Substitutions in a minibinder against a Neobacillus YpoC-like protein

The starting design was a 68-residue minibinder that set two helices and a loop against its target, a YpoC-like domain-containing protein from Neobacillus.

Target sequence: MNNSSKQVSKILENWTKIKTQIEVLIQERKQKETTDFMQRGIELFTDLLYFTNDIEENERNTTSISQLKIKPVNLEERLSFIKSRPNLYHSFRQLSELMGEQEKLYAKKLVLKKSSK

Starting binder sequence: MSEKEEKKKLIIELAEIVDEAMGRGKEAIKQVFRSMRGETKKFPKPIYQQSVEELKEHIAYAKEVAAQ

This is the structural model for those sequences.
Amino acid sequence: MNNSSKQVSKILENWTKIKTQIEVLIQERKQKETTDFMQRGIELFTDLLYFTNDIEENERNTTSISQLKIKPVNLEERLSFIKSRPNLYHSFRQLSELMGEQEKLYAKKLVLKKSSK
Amino acid sequence: MSEKEEKKKLIIELAEIVDEAMGRGKEAIKQVFRSMRGETKKFPKPIYQQSVEELKEHIAYAKEVAAQ
Repeated sequence: MNNSSKQVSKILENWTKIKTQIEVLIQERKQKETTDFMQRGIELFTDLLYFTNDIEENERNTTSISQLKIKPVNLEERLSFIKSRPNLYHSFRQLSELMGEQEKLYAKKLVLKKSSK
Repeated sequence: MSEKEEKKKLIIELAEIVDEAMGRGKEAIKQVFRSMRGETKKFPKPIYQQSVEELKEHIAYAKEVAAQ
């Protein structure tokens, strides 16, 4: 497993922990307490998004999400909604879907990159 | 109000209907999760690809399901 794949695995592992925390809060009817975990989840998604697009940390400030080529459909609208209303069921479901969609895009890129070598 | 702003308001309204029904334990509202993803015949597009008119129909549908 190369360095990039190790970082992605760590992001996904951390997302699994965050997702479980949010699910517990929702089940306990404590949705208003999910905001901090949702912010952590947004950060994890953003890390995966930029990693998939080969954007280094020092380039993130100058690279708009709109310019990224390997991203979920309707990303900007979906992410904007999540950030504006982070403790709705819809926002948690959308973030979970974004993570899964980006994971598949990363895996597809990894397979294609191996094929070309 | 621009079309983008109207769509955002409608998506918020739809999401709030679903959120309230989930909070009441309304199991049937899970059908709306599928329709919001574009996985039903009545709503074959995900909500972020729906028109203003489609979103209004979706809200009416969600209200009907939430009321069952």

All structures and binding effects described here were computed, not measured.

On the binder's first helix, I11, I12 and A15 gathered around target F81, E16 paired with target R85, and D19 and M22 lay against target Y89. From the second helix, F33, M36 and R37 met target R93, H90 and E97, respectively. The binder's loop placed Y48 and Q49 beside target N74. Each step altered the reference, meaning the best design so far, and substituted positions always belong to the binder.

1. Binding was examined for A to T at position 15, D to P at position 19 and G to W at position 23, and the prediction was a large loss. No reliable pose emerged. A15 had touched target F81 and H90, D19 had hydrogen-bonded to target Q31 and the Y89 backbone, and the G23 backbone had bonded to target R29. Proline may have disrupted the first helix, or the larger side chains may have crowded the interface.

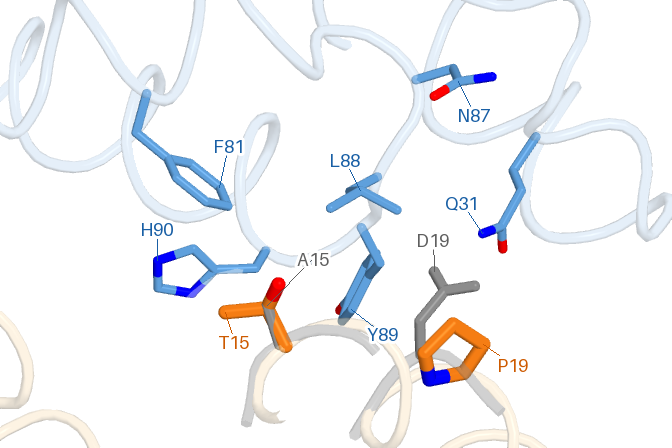
A to T at position 15 and D to P at position 19 near target Q31, F81, Y89 and H90, with old side chains gray, new ones orange and target residues blue. Only one of the repeated predictions is pictured each time, with dashes for its possible hydrogen bonds; some don't hold up in repeat predictions, and the text doesn't count them.

2. The variant with I to E at position 12 behaved as an improved binder in the predictions. Glutamate kept isoleucine's packing against target F81 and added a salt bridge to target R85. Its methylene groups can rest on a ring while its charged tip reaches an arginine, which probably helped in this setting. This variant became the reference.

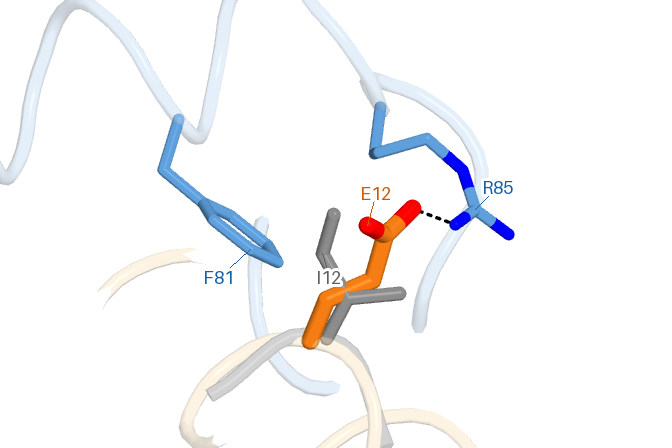
I to E at position 12, with target F81 and R85.

3. Following D to E at position 19 and F to Q at position 33, the complex showed essentially unchanged predicted binding. E19 preserved aspartate's hydrogen bonds, while Q33 only grazed target Y89, where phenylalanine had covered both Y89 and R93. Binder K8 gained contact with target F81 as binder A15 lost it, and binder Y48 reached target Q94. Gains and losses may have cancelled, and the reference stood.

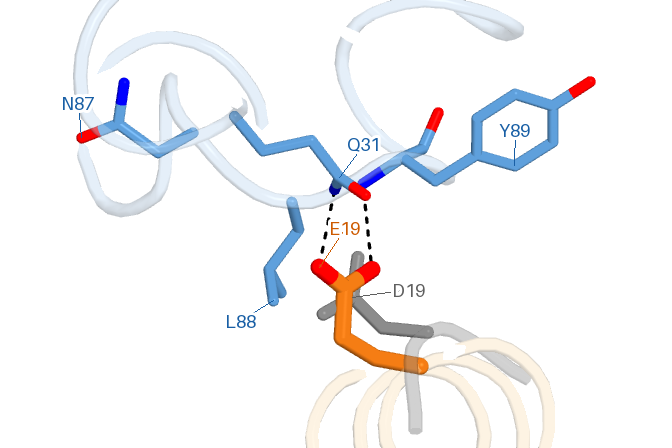
D to E at position 19, with target Q31, L88 and Y89.

4. Predicted affinity following E to I at position 12 and Q to F at position 49 turned out much lower. I12 touched target F81 and R85 but could not form the salt bridge. In the loop, F49 lay against target V73 and N74, giving up glutamine's hydrogen bond to N74. Binder A15 and F33 also lost some packing. Trading polar bonds for hydrophobic contact plausibly hurt, and both substitutions were dropped.

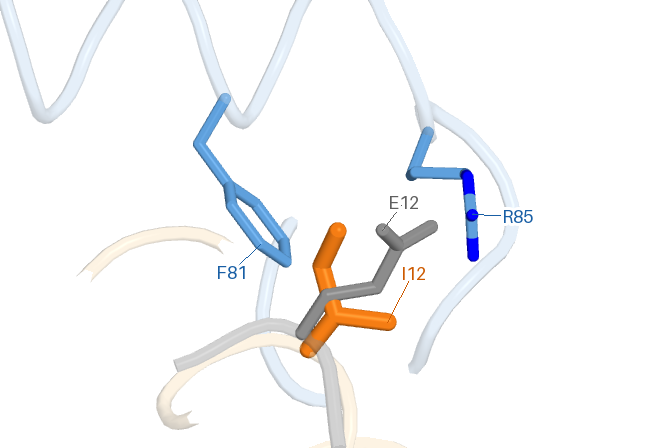
E to I at position 12, with target F81 and R85.

5. Against the target, the variant with D to R at position 19, R to E at position 37 and I to V at position 47 was predicted to perform far worse than the reference. It could not be placed reliably, so its contacts offered no explanation. Arginine cannot accept hydrogen bonds as D19 had, and E37 might have exchanged repulsion from target R93 for repulsion from target E97. I47 had only brushed target H90.

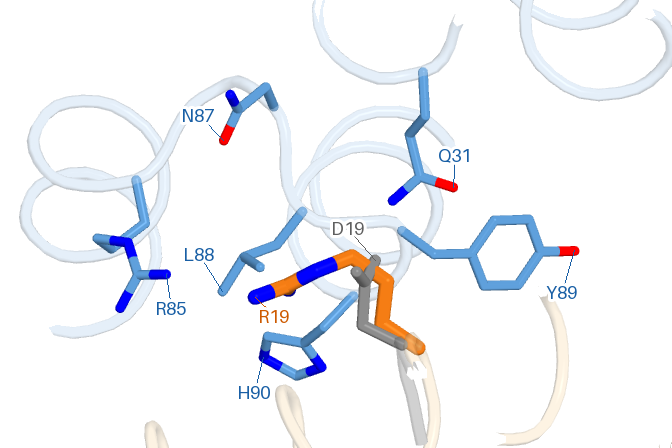
D to R at position 19, overlaid on the earlier pose, with target Q31, R85, L88 and Y89.

6. Binding was examined for I to V at position 11, E to D at position 12 and R to L at position 37, and the computed result was a large loss. The binder shifted to another pose, where none of the new residues held a steady contact. Shortening positions 11 and 12 may have loosened their hold around target F81 and R85, although R37's packing against target E97 disappeared too.

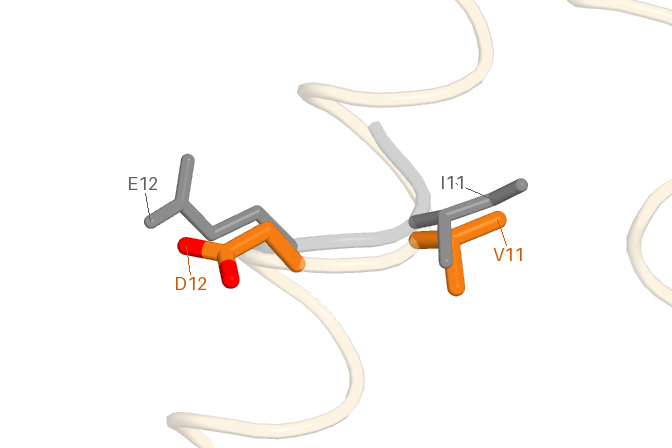
E to D at position 12 and I to V at position 11, with the old binder overlaid on the new pose and no target residue near enough to draw.

7. The variant with D to A at position 19 behaved as a severely compromised binder in the predictions. The pose changed, and alanine made no lasting contact. Aspartate had rested on target L88 and hydrogen-bonded to target Q31 and the Y89 backbone. Because this substitution came alone, it suggested that those bonds, which a methyl group cannot make, anchored the first helix. The reference kept D19.

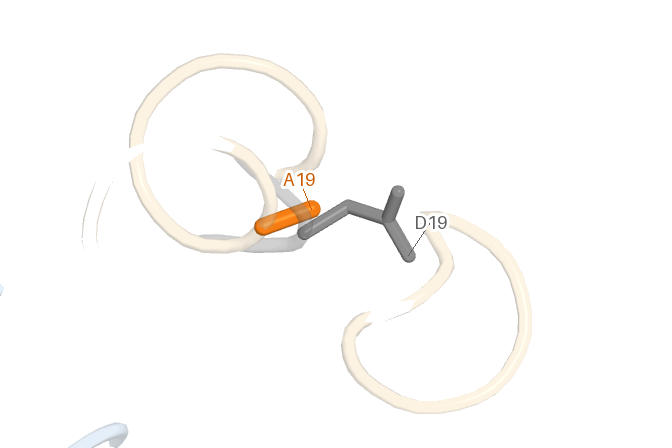
D to A at position 19, with the old binder overlaid on the new pose and no target residue near enough to draw.

8. Following A to H at position 15, the complex showed greatly impaired predicted binding. No dependable pose was found. Alanine had fitted against target F81 and H90, and a rigid imidazole ring was probably too bulky for that space. The substitution was dropped.

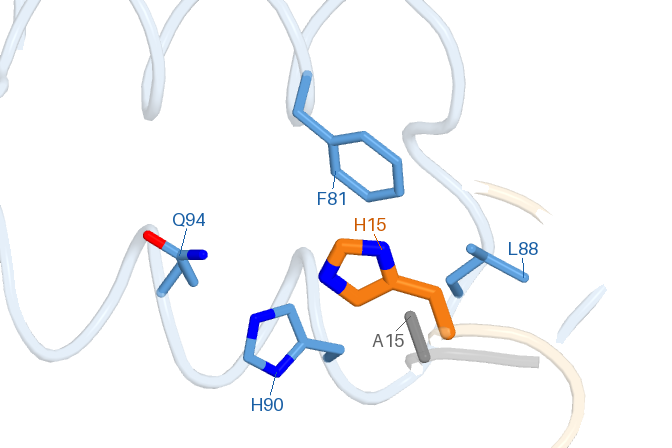
A to H at position 15, with target F81, L88, H90 and Q94.

9. Predicted affinity following F to Q at position 33 and R to F at position 37 turned out much higher. On the second helix, R37 had held a positive charge near target R93, whereas F37 spread across target H90, R93, Q94 and E97. Q33 kept contact with target Y89 but left R93, and binder E39 came near the like-charged target E97. Replacing repulsion with broad aromatic packing was a likely explanation, though neither substitution was tested alone. Both entered the reference.

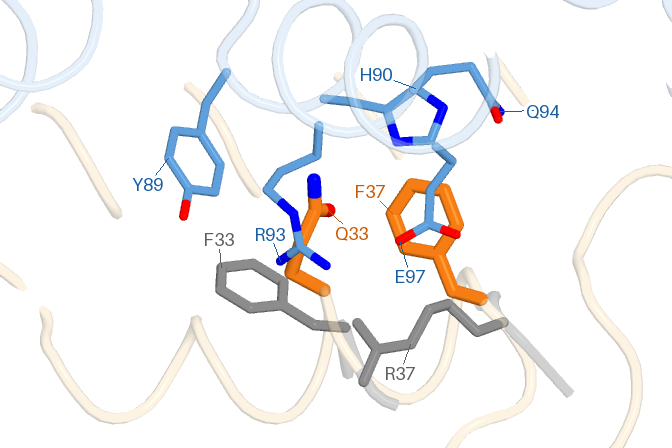
R to F at position 37 and F to Q at position 33, with target Y89, H90, R93, Q94 and E97.

10. Against the target, the variant with A to N at position 15 was predicted to perform on par with the reference. Asparagine kept alanine's contacts with target F81 and H90 and added L88. However, binder E12 lost its salt bridge, and binder D19 its bond to the target Y89 backbone. The site seemed to accommodate a modestly larger residue, here without net benefit, and the reference stood.

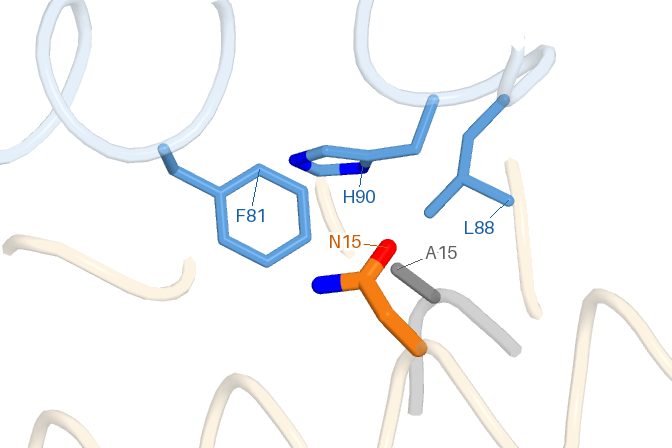
A to N at position 15, with target F81, L88 and H90.

11. Binding was examined for I to V at position 11, A to M at position 15 and Q to E at position 33, and the prediction was a loss relative to the reference. V11 lost a faint contact with target F81, M15 kept alanine's partners, and E33 gained a hydrogen bond to target H90. Meanwhile, binder E12 parted from target F81 and R85, and binder D19 lost its bond to target Q31. The long methionine may have wedged the helix away, but its effect was not isolated.

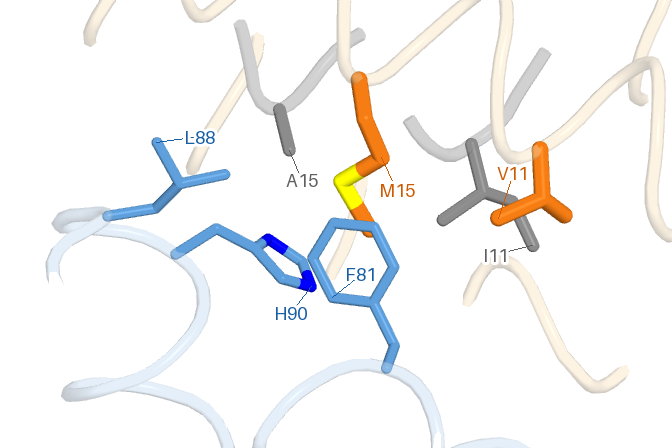
A to M at position 15 and I to V at position 11, with target F81, L88 and H90.

12. The variant with E to A at position 12 and Q to F at position 33 behaved as roughly equivalent to the reference in the predictions. Alanine gave up the salt bridge and only skimmed target F81 and R85, while phenylalanine extended beyond target Y89 to H90 and R93. Either the effects offset each other or neither mattered much here. Neither was kept.

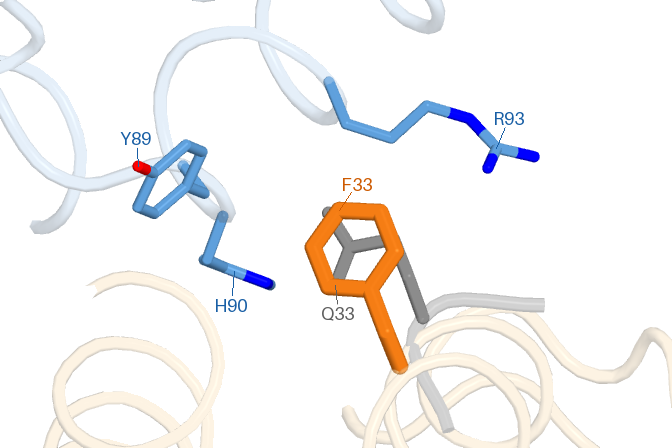
Q to F at position 33, with target Y89, H90 and R93.

13. Following A to V at position 15, E to D at position 16 and D to E at position 19, the complex showed improved predicted binding. V15 stayed against target F81 and H90, and D16 kept a salt bridge to target R85, although binder E12 lost its own. E19 retained aspartate's contacts, adding packing against target Y89 and a hydrogen bond to the target H90 backbone. Glutamate's longer reach may have helped, but it had brought no net gain in step 3, so context probably mattered. All three substitutions entered the reference.

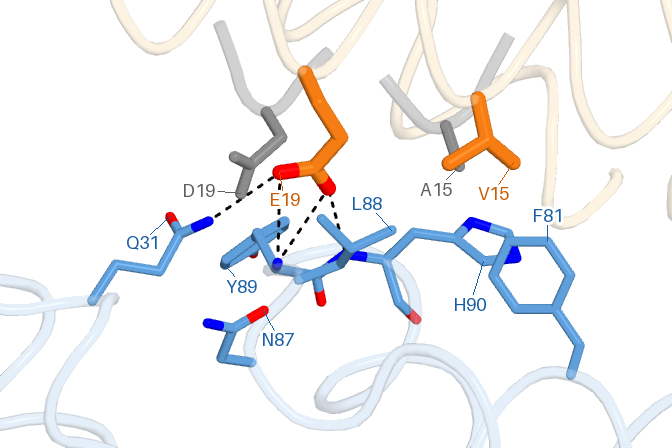
D to E at position 19 and A to V at position 15, with target Q31, F81, L88, Y89 and H90.

14. Predicted affinity following E to R at position 12, E to P at position 19 and Q to N at position 33 turned out much lower. R12 still touched target F81 and gained a hydrogen bond to target S84, but put a positive charge beside target R85. P19 held none of glutamate's contacts, and N33 lost target Y89. The result fitted a need for an acid at position 19, though repulsion and helix distortion could have contributed.

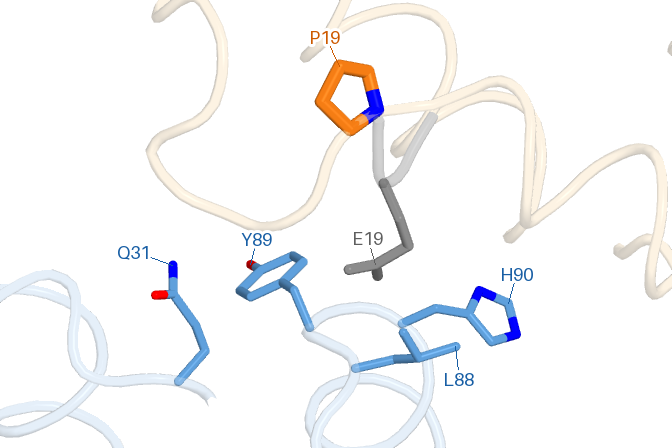
E to P at position 19, with target Q31, L88, Y89 and H90.

15. Against the target, the variant with E to M at position 12 and Y to L at position 48 was predicted to perform far worse than the reference. Methionine preserved contact with target F81, while leucine in the loop kept target E77 and R78 but lost N74. Tyrosine's broad, polar-tipped ring may suit that patch better, but the modest contact changes did not fully explain the loss, and removing E12's charge could also have mattered.

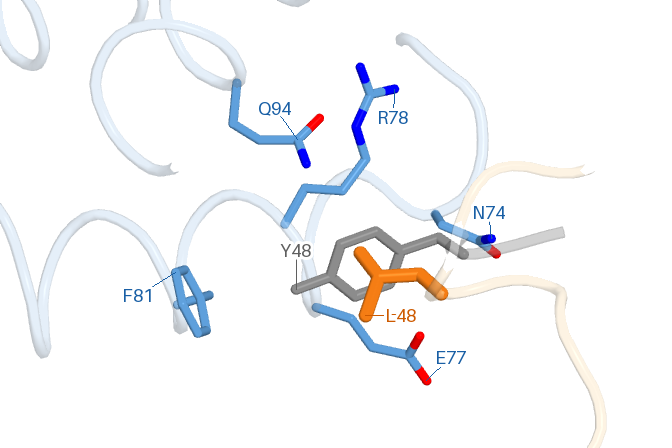
Y to L at position 48, with target N74, E77 and R78.

16. Binding was examined for K to R at position 4 and E to Q at position 39, and the computed result was parity with the reference. On the first helix, R4 turned a glancing contact with target E77 into a salt bridge. In the loop, Q39 gave up both a salt bridge to target R93 and an unfavorable approach to target E97. These charge effects may have balanced, and the reference stood.

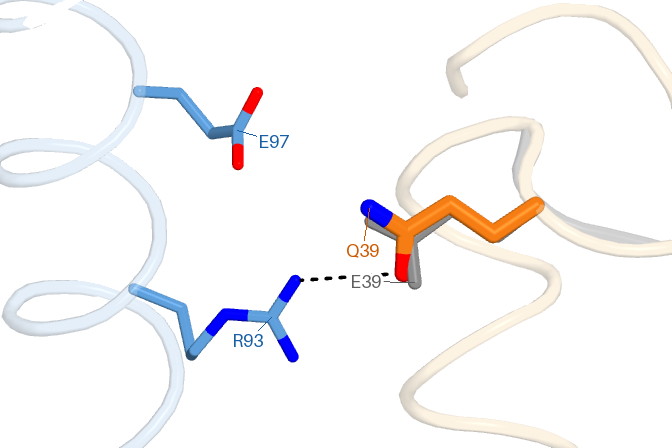
E to Q at position 39, with target R93 and E97.

The best design came from step 13. It differed from the start by carrying E12, V15, D16, E19, Q33 and F37, and was predicted to bind far better, with a confidently modelled interface.

Final binder sequence: MSEKEEKKKLIEELVDIVEEAMGRGKEAIKQVQRSMFGETKKFPKPIYQQSVEELKEHIAYAKEVAAQ

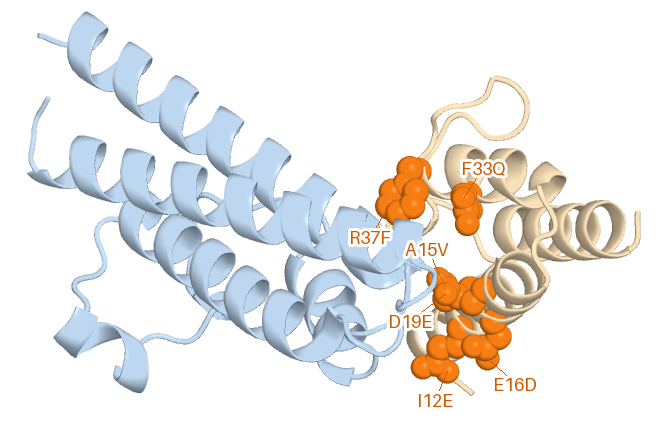
The final complex, with the target pale blue, the binder pale orange and side chains that differ from the start as orange spheres.

For this target, the predictions favored an acid at binder position 19, hydrogen-bonded to target Q31 and the backbone around Y89 and H90. Every variant without it fared far worse. Nearby, they favored a compact residue at position 15 against target F81 and H90, with acids at positions 12 and 16 near target R85, although the salt bridge from position 12 was dispensable. The best design also placed phenylalanine at position 37 across target H90, R93, Q94 and E97, and kept binder M22 on target Y89 and binder Y48 on target N74, E77 and R78. Position 33 accepted glutamine or phenylalanine. The clearest things to avoid were alanine at position 19 and histidine at position 15. Combined substitutions argued more tentatively against proline in the first helix, positive charge beside target R85 or R93, and purely hydrophobic replacements for binder Y48 and Q49.